# Redesigning a nanobody against an ABM domain-containing protein

The target is an ABM domain-containing protein from Thermofilaceae: MYAKTFRYRVEPEKLGEVISLVREMDTRMLSYNVAFRKYTLVRENMGEVEFLEVYLFDGWEDWRKLMEHTRGDEKLEHAWREFESVVKGVFSEDDWEVVGYF

The starting nanobody, numbered sequentially along its chain: DVQLVESGGGLVQAGGSLRVSCAASGRTSSINAMGWFRQAPGKEREFVAAIRLRLDSTYYADSVKGRFTISRDSAKNTVYLQMNSLKPEDTAVYYCAATERVWPFLSDEAEDYDYWGQGTQVTVSS

Modelled complex:
């Protein structure tokens, strides 16, 4: 089992818009019928809201299939452009191997 | 149309450092991400690193993580690859690549990149 994580910060006045865009993108990706789970975590940090998005999947082939479905999905691409215009600055992406689950 | 020009390749001793650069020209406002690939003689081209041009986000191949750093200048038309702790197995032609595609994820696949530079040779001697 593996994970992809995305971490970024959001100004409080943009929080509702970002949540809406993340839900829209999540809805698109869940519709592809690819095996994965997704969690969106938030916390307050020094007057900003920090987001941590976690994708969990059994193998890298599931992730690759998910990426292939995102190609040419115009609604997803449009939602990403709106997201990108609202969330500026630091945005980290990381790969993980899951070594324990309970 | 977008043109990519690499520079800064050369000969360096193992354990040394080198920085390569990629200058983008033409329709650069359409570029959403840039990256580096490399190809050693007799091997397939492999992913090295990528960077988003609108967000500060990077992605690295496992073989270079912790040793290489991809970055860009504030003008967003030049991308750098700082290579530290170089090994003989890092010897390759290093290619700059760029994509106009809008995806939520940085890609490590060469087929997802639309534009390519001519490459710059990096040689690491023991």
């Amino acid at each position: 089992m593996y994970a992809k994580t995305f971490r970024y910060r959001v100004e409080p006045e943009k929080l509702g818009e970002v949540i809406s865009l993340v839900r829209e993108m999540d809805t698109r990706m869940l519709s592809y019928n690819v095996a994965f789970r997704k969690y969106t975590l938030v916390r307050e940090n020094m007057g900003e809201v920090e987001f941590l998005e976690v994708y969990l999947f059994d193998g890298w082939e599931d992730w690759r299939k998910l990426m292939e479905h995102t190609r040419g999905d115009e609604k997803l691409e449009h939602a990403w452009r709106e997201f990108e215009s609202v969330v500026k600055g630091v945005f980290s992406e990381d790969d993980w191997e899951v070594v324990g689950y309970f | 149309d977008v043109q990519l020009v690499e520079s800064g390749g050369g000969l360096v001793q193992a354990g040394g450092s080198l920085r390569v650069s990629c200058a983008a020209s033409g329709r650069t406002s359409s570029i959403n991400a840039m990256g580096w690939f490399r190809q050693a003689p007799g091997k397939e081209r492999e992913f090295v690193a990528a960077i988003r041009l609108r967000l500060d986000s990077t992605y690295y191949a496992d073989s270079v993580k912790g040793r290489f750093t991809i970055s860009r200048d504030s003008a967003k038309n030049t991308v750098y690859l700082q290579m530290n702790s170089l090994k003989p197995e890092d010897t390759a032609v290093y290619y700059c690549a760029a994509t106009e595609r809008v995806w939520p994820f940085l890609s490590d696949e060469a087929e997802d990149y639309d534009y390519w530079g001519q490459g710059t040779q990096v040689t690491v001697s023991s």

Every structure and binding effect described here is a computational prediction, not a measurement.

## Leu106Lys

Leu106Lys is predicted to weaken binding sharply. The binder's Leu106, in CDR3, rests against Glu93 on a target strand, so a lysine might seem well placed for a salt bridge. Yet the variant has no reliable docked structure. Perhaps this spot needs leucine's nonpolar bulk more than a complementary charge. The starting design remains the incumbent, the best design so far.

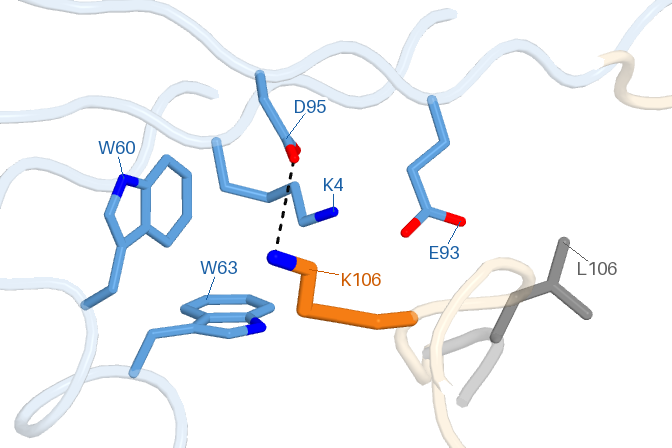
Leu106Lys near target Lys4, Trp63 and Glu93, with the old side chain in gray, the new one in orange and target residues in blue. Here and below, any dashes link polar atoms that lie close in one sampled model; the text follows the consensus of the predictions, so the two can differ.

## Phe105Tyr/Ser107Gly

With Phe105Tyr/Ser107Gly, the binder is expected to bind less tightly. In CDR3, Phe105 nestles among the target's Phe6, Met29, Tyr55, Trp63 and Met67, while Ser107 only grazes Met67. The variant cannot be placed on the target with confidence. A hydroxyl in that greasy pocket could be costly, as could a floppier loop, but the pair doesn't separate these possibilities. Neither replacement is kept.

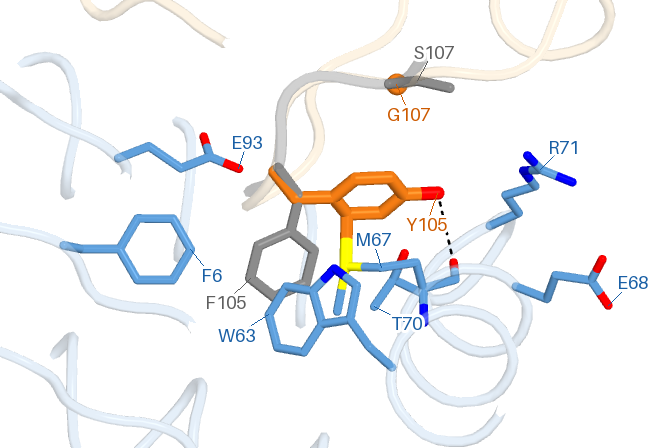
Phe105Tyr/Ser107Gly with target Phe6, Trp63 and Met67 among the residues shown.

## Val102Lys

In the predictions, Val102Lys appears to compromise binding severely. Val102 of CDR3 sits against Glu77, Trp80 and Arg81 on a target helix, and with lysine no dependable binding geometry emerges. Valine probably suits the tryptophan ring and the nonpolar stems of its charged neighbors, whereas lysine brings a positive charge toward Arg81 as well as Glu77. Valine stays.

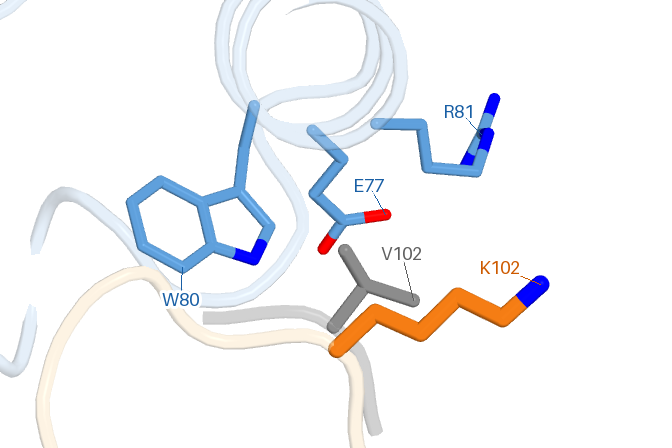
Val102Lys beside target Glu77, Trp80 and Arg81.

## Ser57Ala/Trp103Phe

With Ser57Ala/Trp103Phe, predicted binding holds steady. In CDR2, Ala57 keeps serine's contact with target Phe91 but loses its hydrogen bond to Glu93. In CDR3, Trp103 leans on target Arg71, whereas Phe103 makes a backbone hydrogen bond to Trp80. The binder's Arg101 takes up contact with Arg71, and its Arg52 leaves Phe91. Gains and losses may cancel, and the incumbent is unchanged.

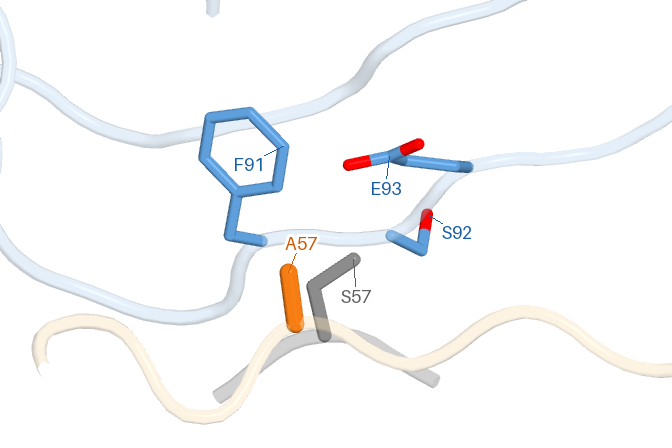
Ser57Ala next to target Phe91, Ser92 and Glu93.

## Trp103Ser/Glu109Val

Trp103Ser/Glu109Val improves predicted binding. Ser103 trades tryptophan's contact with target Arg71 for a backbone hydrogen bond to Trp80. Further along CDR3, Val109 gives up glutamate's salt bridge to Arg64 and finds no lasting partner.

The binder's Arg101 now meets Arg71, Phe105 reaches Thr70 and Arg54 reaches Arg81, although Val102 loses touch with Trp80. A small residue at 103 may let the loop settle better, but this variant alone cannot assign the credit. Both replacements enter the new incumbent.

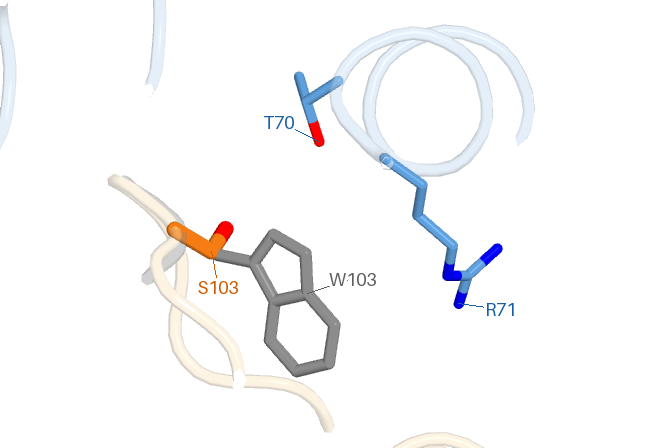
Trp103Ser near target Thr70 and Arg71.

## Glu111Asp

With Glu111Asp, the binder is expected to bind about as tightly. Glu111 of CDR3 forms a salt bridge with target Arg71 in the starting design, but has no consistent contact in the incumbent. The shorter aspartate keeps the charge and merely brushes Arg71, so little seems to be at stake. Glu111 is retained.

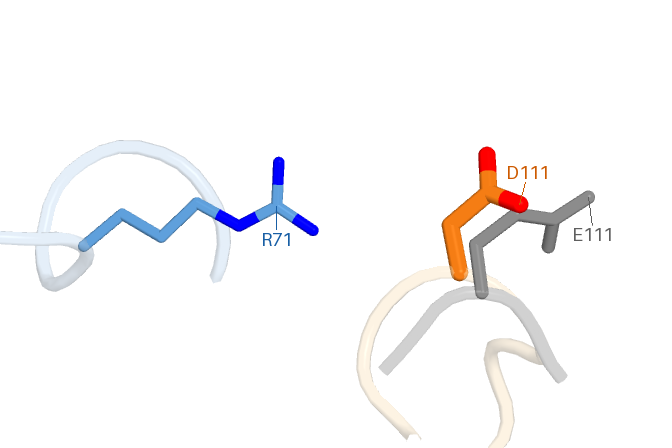
Glu111Asp near target Arg71.

## Ser57Gly

According to the calculations, Ser57Gly appears to boost binding. In the incumbent, Ser57 touches target Phe91 and hydrogen-bonds to its backbone, while glycine makes no persistent contact. The gains come elsewhere: the binder's Lys65 forms a salt bridge with target Asp94, and Arg101 hydrogen-bonds to Thr70 and the backbone of Met67.

Glycine allows backbone angles that other residues disfavor, which may help CDR2 fit against the target. The variant becomes the incumbent.

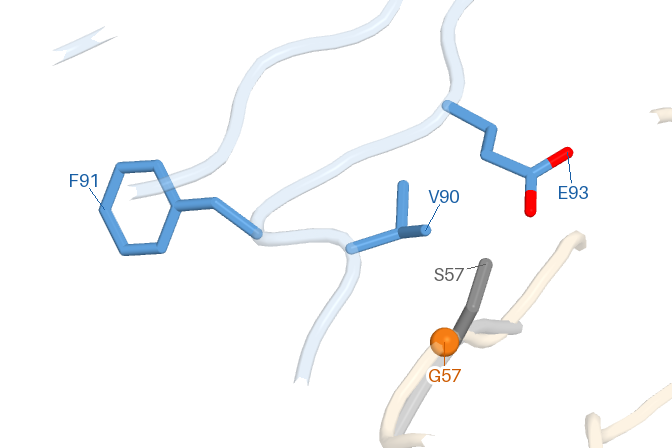
Ser57Gly alongside target Val90, Phe91 and Glu93.

## Thr99Arg

With Thr99Arg, computed binding improves. Position 99 lies at the base of CDR3, and neither threonine nor arginine holds a contact with the target. Over in CDR2, Asp56 gains a backbone-to-backbone hydrogen bond with target Gly89 and settles against Val90. Meanwhile the binder's Asn32 and Tyr59 lose hydrogen bonds to Arg81 and Lys4, respectively, and Arg52 leaves Trp80.

The effect is presumably indirect, and the contacts don't reveal how it arises. Arg99 is carried forward.

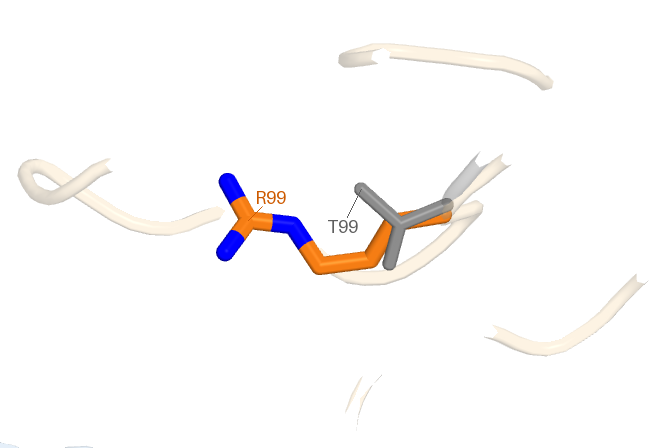
Thr99Arg, with no target residue close enough to be drawn.

## Tyr59Asn/Pro104Met

Tyr59Asn/Pro104Met is predicted to weaken binding greatly. Tyr59 of CDR2 lies across target Glu93 and Asp95 and hydrogen-bonds to the latter, whereas the shorter asparagine only skims Glu93. In CDR3, Met104 keeps proline's contacts with Leu76 and Trp80 and extends to Met25 and Met29.

That extra reach does not rescue the pair. Losing tyrosine's hold on the strand, losing proline's rigidity, or both could be responsible. The incumbent stands.

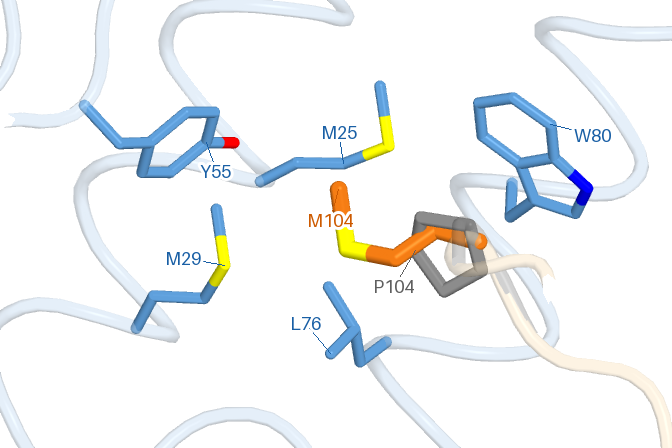
Pro104Met among target Met25, Met29, Leu76 and Trp80.

## Pro104Leu

With Pro104Leu, the binder is expected to bind less tightly. Leucine preserves the contacts with target Leu76 and Trp80 and adds Met29. The binder's Tyr59 regains its hydrogen bond to Lys4 and Leu106 makes a backbone hydrogen bond to Glu93, but Arg101 slips off Arg71.

Both larger hydrophobic residues at 104 touch more of the target without a predicted benefit. Proline's ring restrains the backbone, and its likely value is in shaping the loop next to Phe105. It stays.

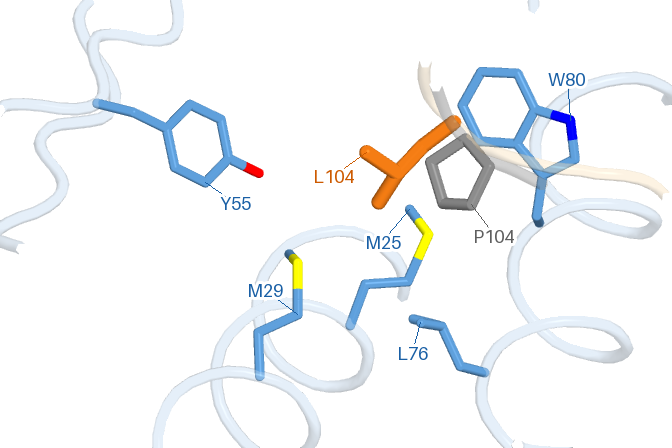
Pro104Leu among target Met25, Met29, Leu76 and Trp80.

## Arg52His

As modelled, Arg52His appears to compromise binding. Arg52 of CDR2 rests on target Phe91 and forms a salt bridge with Glu93. Histidine, shorter and mostly uncharged, does neither and hydrogen-bonds to Glu84 instead.

The binder's Leu55 exchanges Trp80 and Lys88 for Phe83, and Asp56 loses its backbone bond to Gly89. New hydrogen bonds from Asn32 to Glu84 and Arg101 to Thr70 apparently fail to compensate. Arginine's reach and charge seem to hold CDR2 in position, and it is kept.

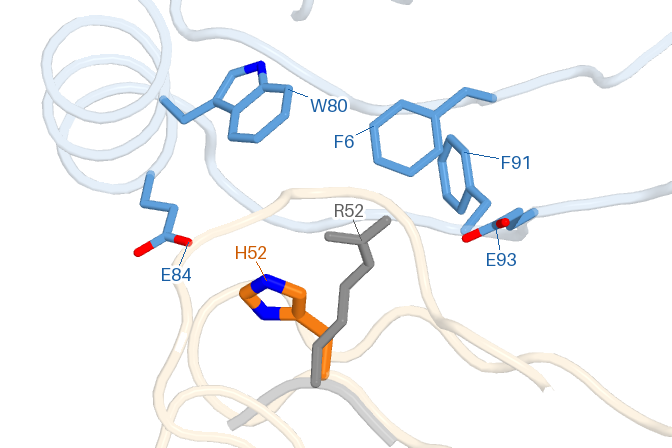
Arg52His with target Trp80, Glu84, Phe91 and Glu93.

## Arg101Gln

With Arg101Gln, predicted binding weakens dramatically. Arg101 of CDR3 lies against target Arg71 despite their like charges, and glutamine keeps the contact while removing the apparent repulsion. The binder's Leu55 loses Lys88, but Asn32 and Arg54 gain contacts with Arg81, and Arg52 with Trp80.

These changes don't explain so large a drop. Arginines can stack through their flat guanidinium groups, so the original pairing may be better than its charges suggest. Arg101 remains.

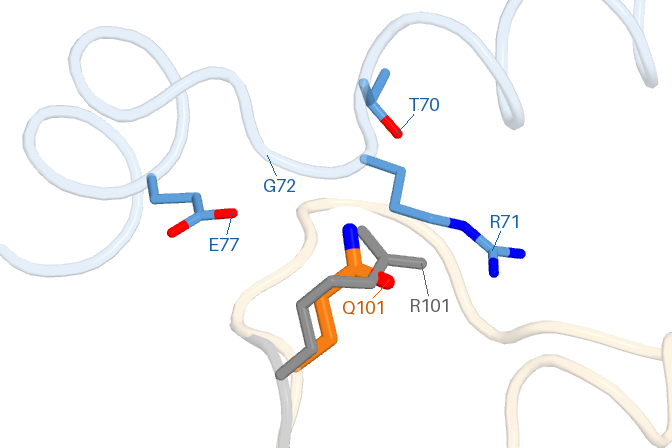
Arg101Gln near target Thr70, Arg71 and Glu77.

## Asp56Gln/Gly57Phe

Asp56Gln/Gly57Phe is predicted to weaken binding substantially. In the incumbent's CDR2, Asp56 makes backbone-to-backbone hydrogen bonds with target Gly89 and Phe91 and contacts Val90, while Gly57 sits just within reach of Phe91. The variant yields no trustworthy complex.

Backbone pairing demands a close approach and a precise loop shape, which a phenyl ring in place of glycine could disrupt. Glutamine may share the blame, and both replacements are dropped.

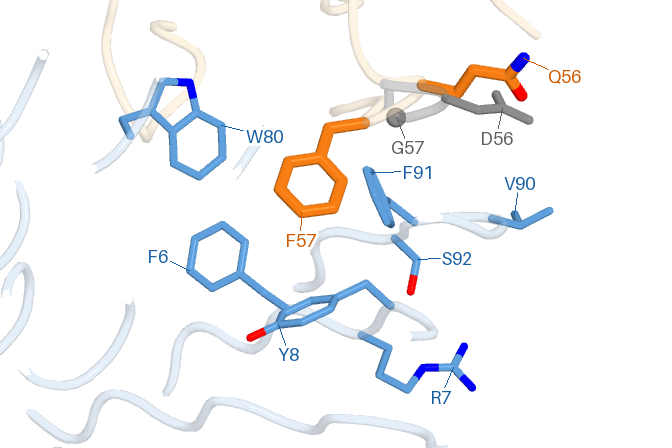
Asp56Gln/Gly57Phe beside target Val90, Phe91 and Ser92.

## Phe105Tyr

With Phe105Tyr alone, the binder is expected to bind far less tightly. Tyrosine still contacts target Phe6, Met29, Trp63 and Met67, but loses phenylalanine's contacts with Tyr55 and Thr70. The binder's Leu106 gains a backbone hydrogen bond to Glu93.

The only chemical difference is a hydroxyl, which needs room and a hydrogen-bonding partner to repay the cost of leaving water. This largely nonpolar pocket seems to accommodate it poorly, consistent with the earlier Phe105Tyr/Ser107Gly result. Phenylalanine stays.

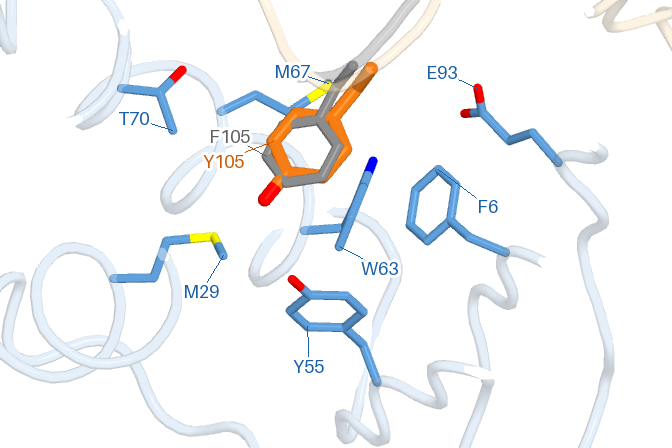
Phe105Tyr amid target Phe6, Met29, Tyr55, Trp63, Met67 and Thr70.

## Ser103Trp

In the predictions, Ser103Trp appears to compromise binding heavily. Restoring the original tryptophan gives contacts with target Met67, Thr70 and Arg71, but removes the backbone hydrogen bond to Trp80. The binder's Arg101 loses Arg71, and Phe105 loses Thr70.

The large ring seems to compete with its own neighbors for the same surface. This reversal shows that Ser103 matters in the incumbent, though it leaves the contribution of Val109 unknown. Serine is retained.

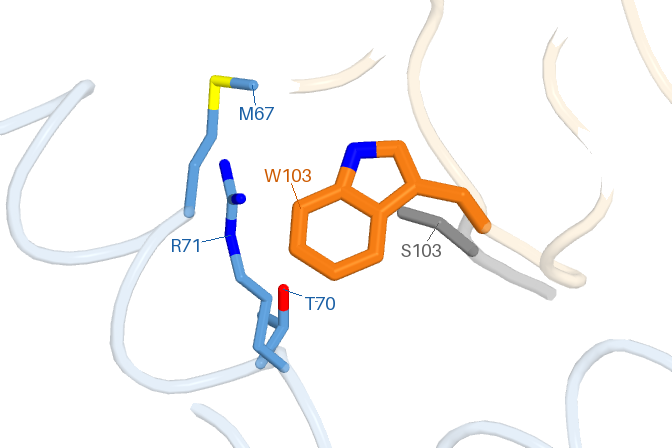
Ser103Trp against target Met67, Thr70 and Arg71.

## Ser103Val

With Ser103Val, computed binding weakens steeply. Valine makes only glancing contact with target Thr70 and Trp80, and the backbone hydrogen bond to Trp80 disappears. The binder's Phe105 again loses Thr70, while Tyr59 gains a hydrogen bond to Lys4 and the Leu106 backbone gains one to Glu93.

Even this modest side chain is unwelcome, perhaps because branching next to the backbone alters the loop's shape. Size alone can't be the rule, since Phe103 allowed the Trp80 bond in an earlier pair with little net effect. Ser103 stays.

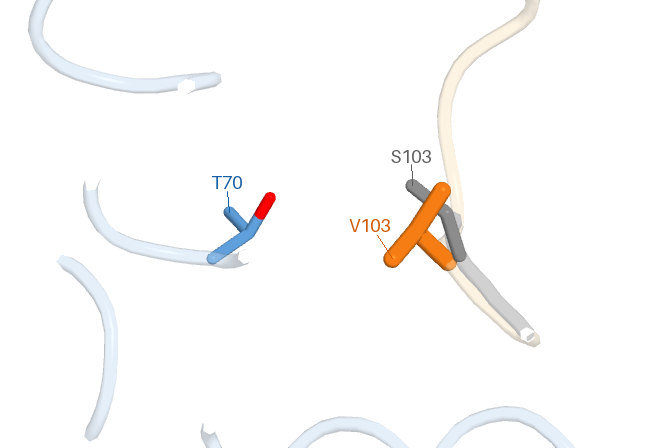
Ser103Val near target Thr70.

## Asp108Glu

Asp108Glu has essentially no effect on predicted binding. Asp108 of CDR3 makes only a faint contact with target Arg64, and the longer glutamate forms no stable one. A conservative replacement at the edge of the interface probably has little to disturb. The incumbent keeps aspartate.

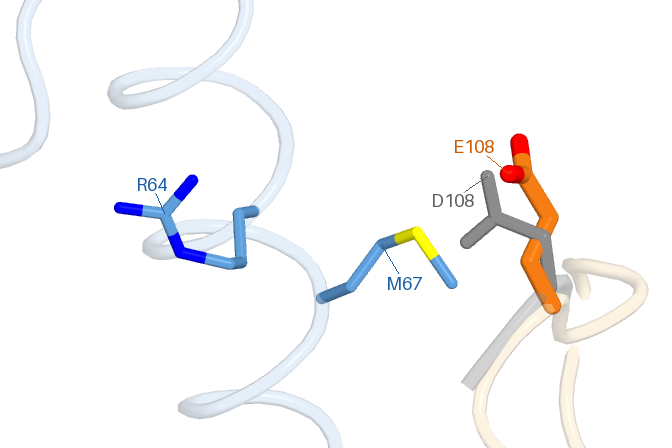
Asp108Glu near target Arg64 and Met67.

## Leu55Tyr

With Leu55Tyr, the binder is expected to bind much less tightly. Leu55 of CDR2 fits between Trp80 and Glu84 on the target helix and Lys88 and Phe91 on the following loop. With tyrosine, the binder's placement becomes uncertain. The long, rigid ring is plausibly too large for this recess, and leucine is kept.

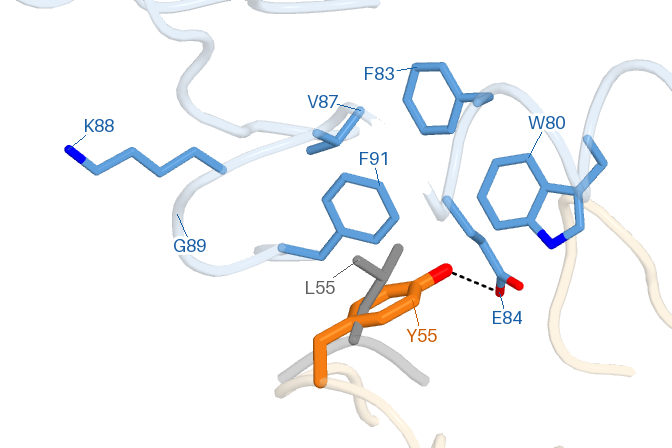
Leu55Tyr surrounded by target Trp80, Glu84, Lys88 and Phe91.

## The resulting design

The best design overall carries Ser57Gly/Thr99Arg/Trp103Ser/Glu109Val. It has a confidently modelled interface and is predicted to bind far better than the starting nanobody.

Its sequence is: DVQLVESGGGLVQAGGSLRVSCAASGRTSSINAMGWFRQAPGKEREFVAAIRLRLDGTYYADSVKGRFTISRDSAKNTVYLQMNSLKPEDTAVYYCAARERVSPFLSDVAEDYDYWGQGTQVTVSS

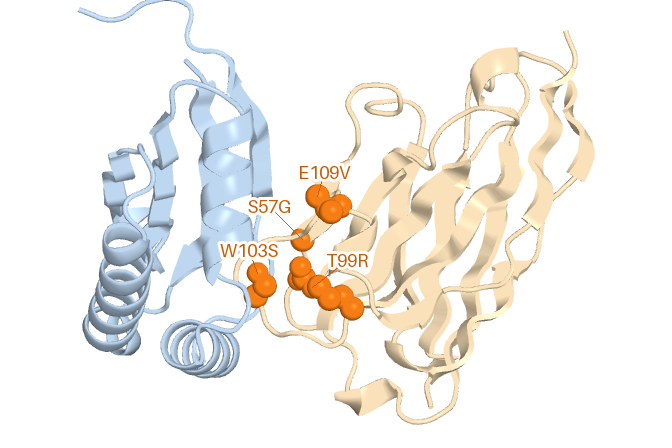
The final complex, with the target in pale blue, the binder in pale orange and side chains that differ from the start as orange spheres.

## What this target wants from a binder

In CDR3, the predictions favor a plain phenyl ring at 105, in the pocket formed by target Phe6, Met29, Tyr55, Trp63, Met67 and Thr70. Leading into it, they favor compact Val102 against the Trp80 helix, Ser103 with its backbone bonded to Trp80, and rigid Pro104 against Leu76 and Trp80. Arginine is preferred at 101 despite facing Arg71, which also forms a salt bridge with the binder's Asp112. Arg99 helps without touching the target.

In CDR2, they favor Arg52 reaching target Glu93, Leu55 tucked between Trp80 and Phe91, and glycine at 57 beside the backbone pairing of Asp56 with Gly89 and Phe91. Tyr59 on Asp95 looks worth keeping, though both it and Asp56 were replaced only in pairs. Swapping one acid for the other at 108 or 111 makes little difference.

The predictions argue against tyrosine at 55 or 105, lysine at 102 or 106, tryptophan or valine at 103, and larger hydrophobic residues at 104. Overall, they favor side chains that let the loops sit snugly over those that simply touch more of the target.